Student: The target is an archaeal ArsR family transcriptional regulator: MLYISEMDNRIHMPSNEEGRLIEACRCLDLGLPKKEEWLELDDERCSSISADFKALSDPIRIRIIDMLDHGPLYVCLIQHLLDDISNSKLSYHLDILKKADLVEGKREGHFILYSLSKKGKVLFNELRSIHDRE

The starting minibinder is: SEVEEEFEEEFEEAMERVEEIIDNGLNEEALLEEIRRARKLLKRMRRRASSAESEAIIWRIAQLLEILIILYRRLRSGDNRDFLAALRQ

Modelled complex:
Amino acid sequence: MLYISEMDNRIHMPSNEEGRLIEACRCLDLGLPKKEEWLELDDERCSSISADFKALSDPIRIRIIDMLDHGPLYVCLIQHLLDDISNSKLSYHLDILKKADLVEGKREGHFILYSLSKKGKVLFNELRSIHDRE
Amino acid sequence: SEVEEEFEEEFEEAMERVEEIIDNGLNEEALLEEIRRARKLLKRMRRRASSAESEAIIWRIAQLLEILIILYRRLRSGDNRDFLAALRQ
């Protein structure tokens, strides 16, 4: 059984009497999770979760998602609703949301229609639900 | 269904007319005529809509009407460049 205290091998073991006390503590069932249970998420999963929150860490991107929750929108209307945000700023925000798989763009002739992805809809509904519980 | 296929065809024709107006330099009379046509189309579709699919097409034609109105208003003020660029982004 490995506890957090056993993760630091720099610790010098004390005298024989103190060493027996520490070993006796290790033999106890402390009712704590094992080392592996404390570190359940791997690095890839942590990075994926972190990236989703980074994509949402901007009020403009939250507003875009809120708009798209009502239904798909042509890009020019998104631009208009954001007080004529510049094309470079809008493209920047849409690219971030698209790379996180929160929105999807579809070309219809000369027009581009944006919609909330399935992931984007689920994630936004959960976050809004948590925010509204107050 | 035949209704949804008719709606999609009418939307595609309206879209093609709007694209021609944009490509041909945003003539004021052409914009007003298409606004009138799109308004009539929207009203007809709303009377006949019976499904989520037909409502989705109506959602798109309503946006086309909004785009036309914005183009018309901005034609009079002369600042359509950013809006047109966003349209094709």

Where do they meet?

Tutor: All structures and binding outcomes here are computed, not measured. Binder helix 3 lies along target P72, Y74, L77 and H80, with salt bridges to target E108 and D84. Helix 1 meets target H110 and F111, and helix 4 covers target C76. We compare each candidate with the reference, the best design so far. Mutations are always in the binder.

Student: In helix 4, A85 grazes target N87 and R88 grazes target H110. Does A85G/R88K leave binding intact?

Tutor: Yes, and predicted binding improves, so this becomes the reference. G85 still grazes target N87, while K88 brushes target R107, H110 and I112. Binder M15 loses target Y74. These contacts don't explain the gain.

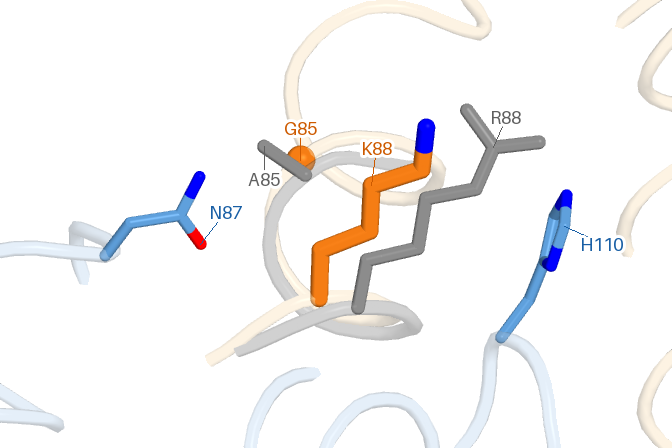
A85G/R88K near target N87 and H110, with old side chains gray, new ones orange and target residues blue. Throughout, dashed lines are the polar contacts of just the one model drawn; the description keeps to bonds found in a majority of the models.

Student: I22 skims target H110 and F111, and R60 pairs with target E108. Could I22K/R60Y give a tighter hold?

Tutor: No, the predicted hold is far looser. No reliable pose emerges, so I can only infer that removing a salt bridge or placing charge beside target F111 is costly.

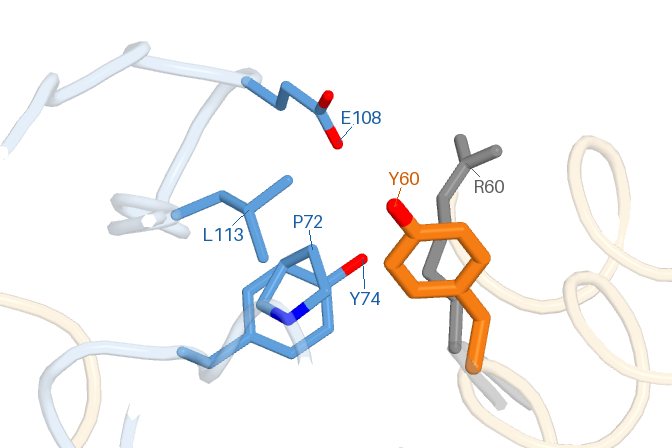
R60Y with target P72, Y74, E108 and L113.

Student: M15 rests on target F111, and G85 grazes target N87. How does M15Y/G85Y stack up against the reference?

Tutor: Far behind in predicted binding. Y15 hydrogen-bonds to the backbone of target E108 and G109 and still meets F111, while Y85 lies against target N87. Despite the added contacts, the rings may fit poorly.

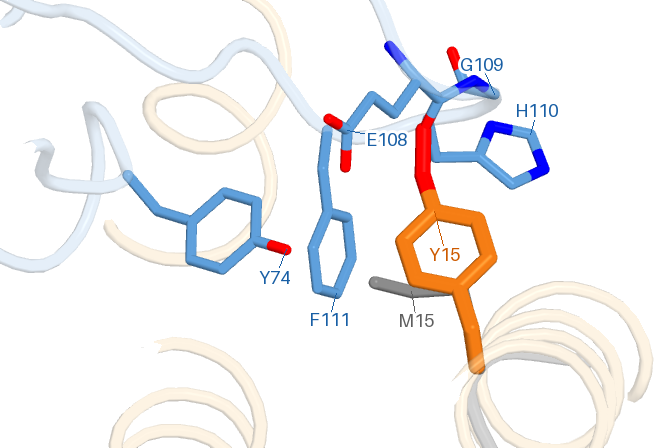
M15Y with target E108, G109 and F111.

Student: L64 touches target F111, D82's backbone bonds to target N87, and K88 makes only glancing contacts. How does L64M/D82L/K88R change binding?

Tutor: It erodes predicted binding. L82 keeps the bond and adds target Q79 and D84, and R88's backbone bonds to target R107. But M64 leaves target F111, which may outweigh those additions.

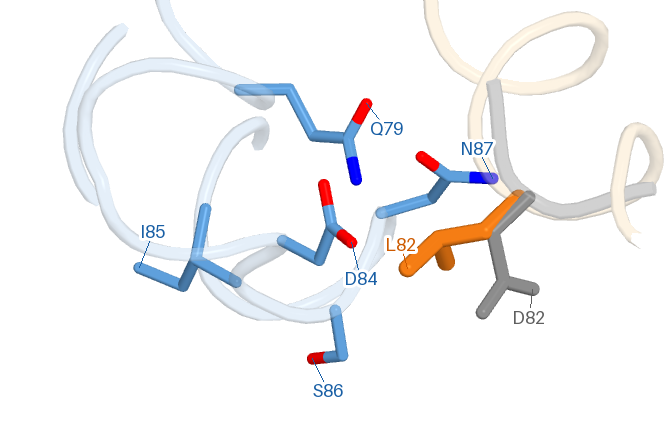
D82L with target Q79, D84 and N87.

Student: Beside the loosely engaged K88, terminal Q89 hydrogen-bonds to target N87. Does binding survive K88I/Q89W intact?

Tutor: No, modelled binding is impaired. I88 only brushes target R107 and I112, while W89 settles against target V75 and S91. That packing may not repay the lost hydrogen bonds.

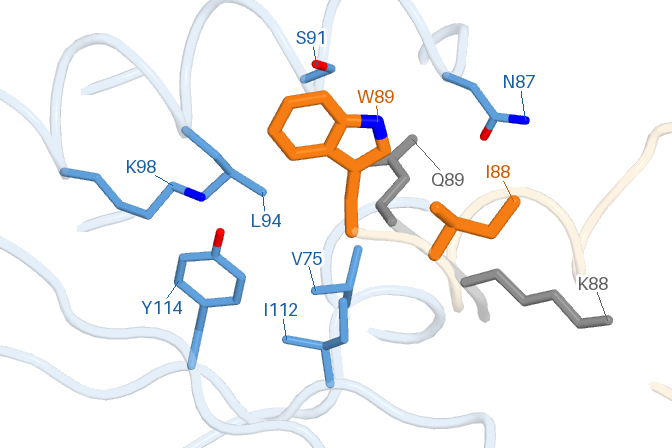
K88I/Q89W with target V75, N87, S91 and I112.

Student: In helix 4, D82 bonds to target N87, F83 covers target C76, and L87 spans target C76 and F111. Could D82H/F83R/L87Y tighten the hold?

Tutor: No, a far looser hold is predicted. H82 and R83 make no lasting contact, Y87 keeps only target C76, and binder A86 loses that cysteine. This nonpolar patch probably suits charged or polar replacements poorly.

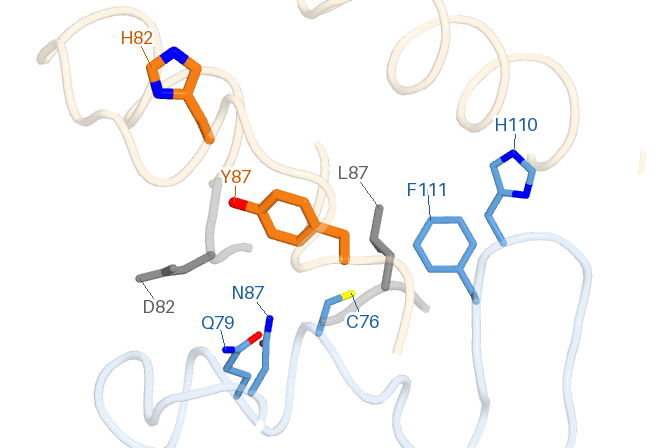
D82H/L87Y with target C76, N87 and F111.

Student: How does L64M/D82Y/F83I compare? The old residues meet target F111, N87 and C76, respectively.

Tutor: It falls far behind in the predictions. Y82 lies against target Q79 and D84 without the backbone bond, while M64 and I83 disengage. Shorter, branched isoleucine may lack phenylalanine's reach.

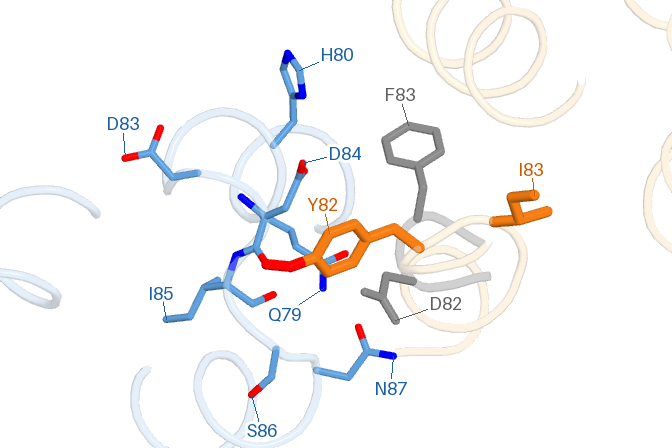
D82Y/F83I with target Q79, H80, D84 and N87.

Student: D82 has that backbone bond, and A86 nestles against target C76 and Q79. What does D82S/A86R do?

Tutor: It weakens computed binding. S82 disengages, R86 merely grazes target H110, and binder L87 loses target C76 and F111. Arginine may be too large for alanine's space, displacing the helix.

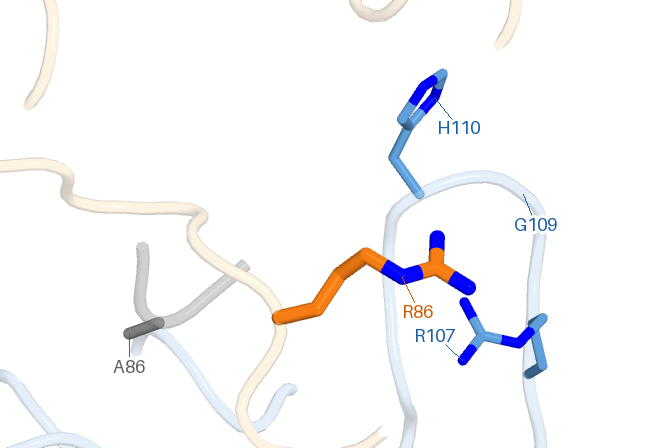
A86R with target R107, G109 and H110, the old binder laid onto the new pose.

Student: On helix 3, W59 covers target H70 and G71 and bonds to target P72's backbone, while R74 pairs with target D84. Does W59M/R74M preserve binding?

Tutor: No, predicted binding suffers greatly. Neither methionine keeps a steady contact. The likely reason is that methionine supplies neither tryptophan's broad ring and hydrogen-bond donor nor arginine's charge.

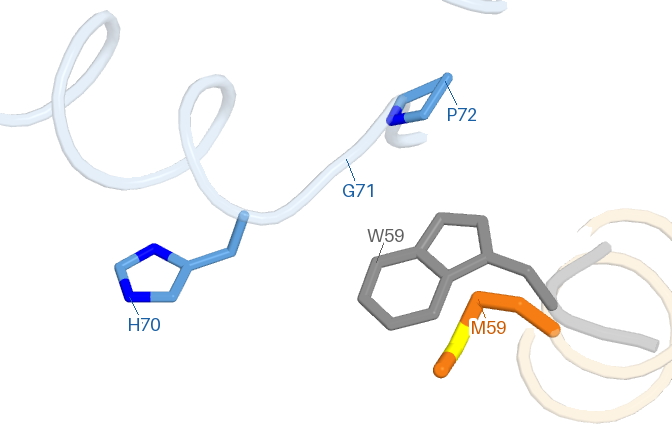
W59M with target H70, G71 and P72.

Student: E19 bonds to target H110's backbone, R74 pairs with target D84, and F83 covers target C76. Could E19D/R74K/F83Y grip more tightly?

Tutor: No, the modelled grip loosens. D19 and K74 preserve those polar links, but Y83 only skims target C76, Q79 and H80, and binder A86 loses its packing. The added hydroxyl may unsettle helix 4.

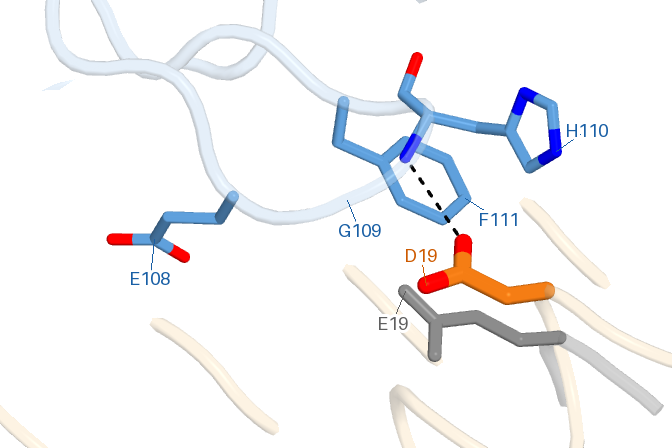
E19D with target G109 and H110.

Student: R60 pairs with target E108, and K88 brushes target R107, H110 and I112. Where does R60Q/K88Y stand?

Tutor: Behind the reference in predicted binding. Y88 leans on target H110, but Q60 only grazes target Y74, E108 and L113. Losing the salt bridge is a plausible cause.

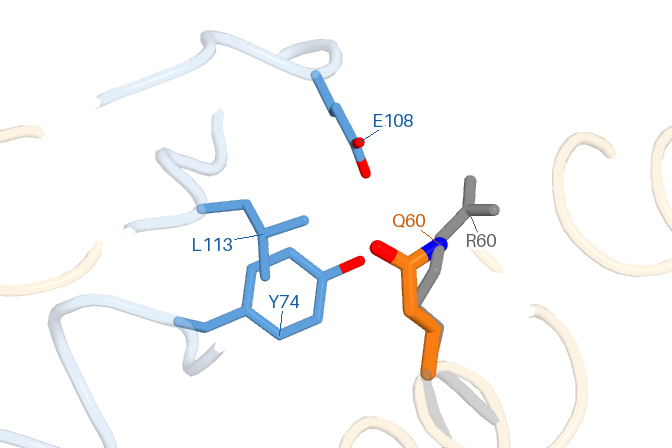
R60Q with target Y74, E108 and L113.

Student: V3 and L32 have no regular target contact, while L87 spans target C76 and F111. How does V3I/L32K/L87I affect binding?

Tutor: It boosts predicted binding and becomes the reference, retaining A85G/R88K. I3 and K32 stay off the target, I87 keeps both partners, and binder M15 regains target Y74. Isoleucine may fit better, but no single mutation can take the credit.

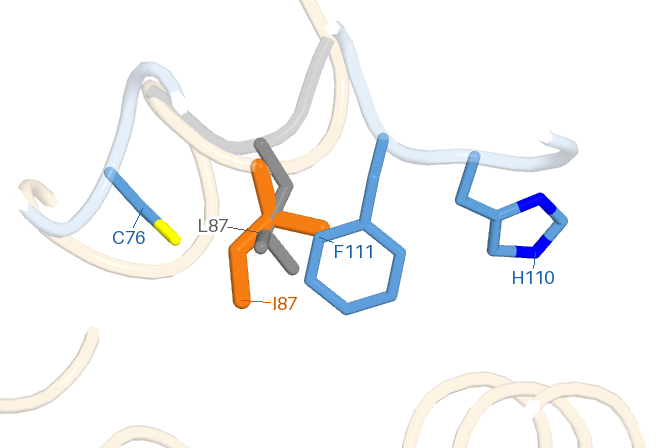
L87I with target C76, H110 and F111.

Student: Loop residue S50 has no steady target partner, and D82's backbone bonds to target N87. Does S50N/D82Q leave binding intact?

Tutor: Yes, predicted binding is essentially untouched, and the reference stays. N50 remains unengaged and Q82 keeps the bond, presumably because a backbone bond needs no acidic side chain.

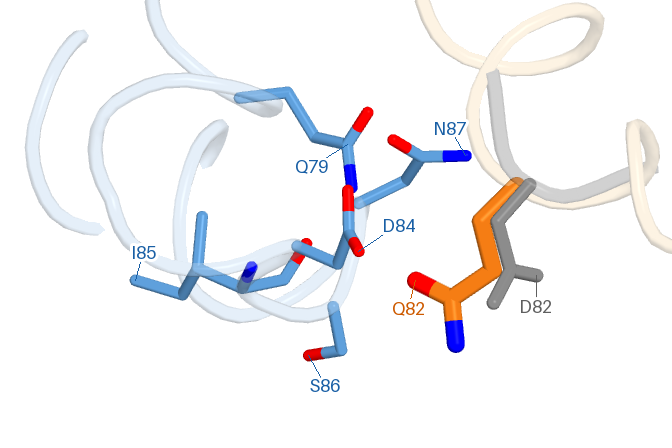
D82Q with target Q79, D84 and N87.

Student: R60 pairs with target E108, and F83 now touches target C76, L77 and H80. Could R60H/F83I strengthen the hold?

Tutor: No, the computed hold is much looser. H60 meets target Y74 and L113 without the salt bridge, I83 disengages, and hydrogen bonds to target H80 and N87 disappear. Lost charge and lost aromatic packing may both contribute.

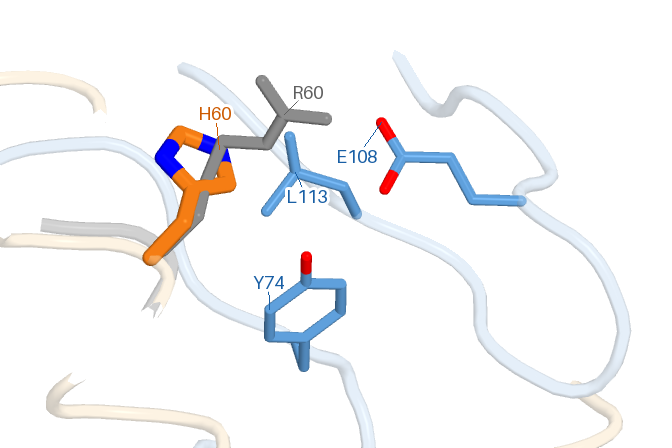
R60H with target Y74, E108 and L113.

Student: I67 sits among target Y74, C76, L77 and F111, R74 links to target H80 and D84, and I87 spans target C76 and F111. How does I67F/R74H/I87L stack up?

Tutor: Far behind in the predictions, with no trustworthy pose to inspect. Leucine was accommodated at 87 earlier, so I suspect crowding by F67 or loss of arginine's charge.

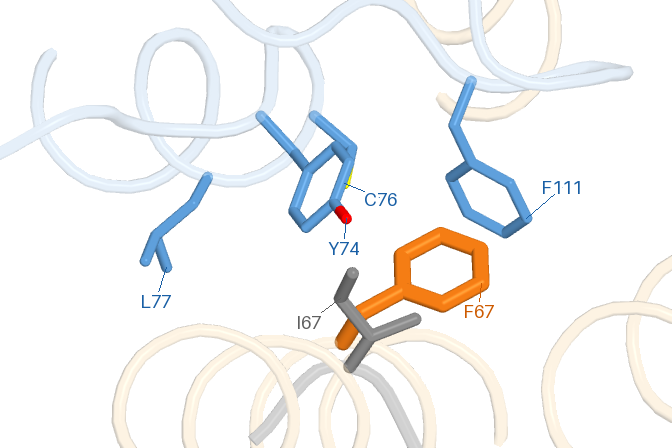
I67F with target Y74, C76, L77 and F111.

Student: E16 in helix 1 has no lasting target contact, and D82 bonds to target N87. What does E16R/D82Q change?

Tutor: It leaves predicted binding about as is, so the reference stands. Q82 again keeps the backbone bond, and R16 finds no partner, which probably makes the charge reversal tolerable.

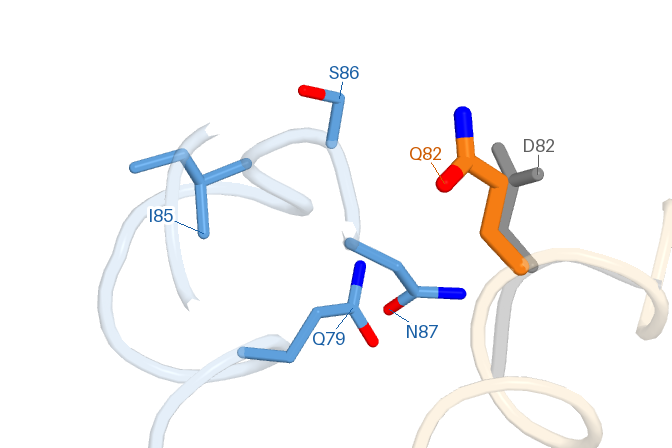
D82Q with target Q79, I85, S86 and N87.

Student: I70 rests on target H80, while R74 engages target H80 and D84. Does I70Q/R74H keep binding intact?

Tutor: No, it impairs predicted binding. Q70 keeps target H80 and adds a hydrogen bond to it, but H74 loses both partners. Histidine, shorter and mostly neutral, probably cannot replace arginine here.

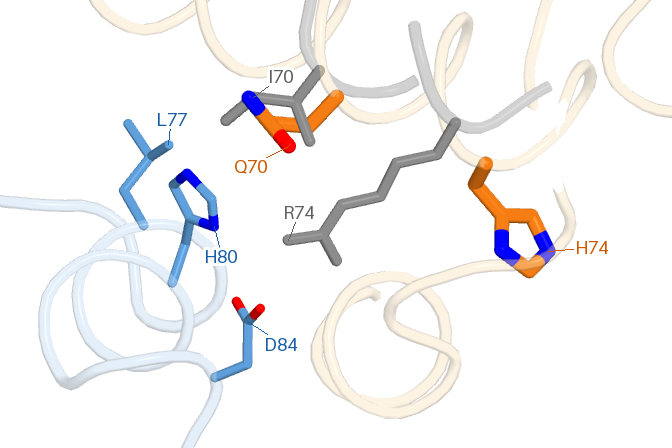
I70Q/R74H with target L77, H80 and D84.

Student: Which design is best overall?

Tutor: The one carrying V3I/L32K/A85G/L87I/R88K, with a confidently modelled interface and far better predicted binding than the start: SEIEEEFEEEFEEAMERVEEIIDNGLNEEALKEEIRRARKLLKRMRRRASSAESEAIIWRIAQLLEILIILYRRLRSGDNRDFLGAIKQ

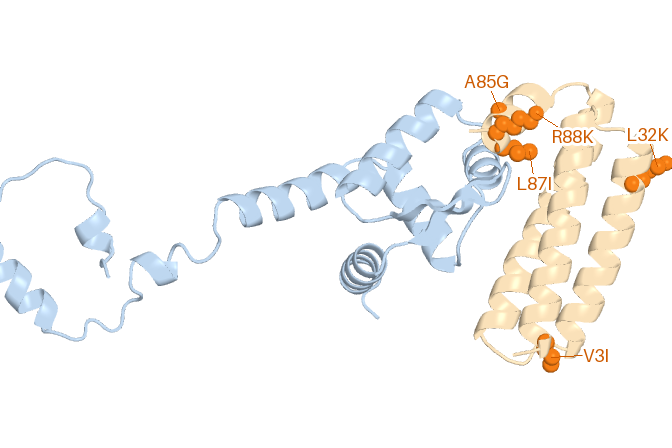
The final complex, target pale blue and binder pale orange, with side chains that differ from the start as orange spheres.

Student: So what does this target want from a binder?

Tutor: The predictions favor closely fitted nonpolar side chains over target Y74, C76, L77 and F111. The binder supplies M15, V18, I22 and I67, an aromatic F83, a small A86 and an aliphatic I87.

Around that patch, they favor arginines at binder 60 and 74 to reach target E108 and D84. Binder W59 and Q63 hydrogen-bond to the backbone around target P72, and binder E19 to that of target H110. Binder position 82 tolerates glutamine, with its backbone bond preserved.

Because the mutations come in groups, individual preferences remain inferences. Still, the predictions favor avoiding lost salt bridges, replacements for F83, and extra bulk at binder 15, 67, 86 or 87. New contacts at the rim are no reason to give up existing packing or charge pairs.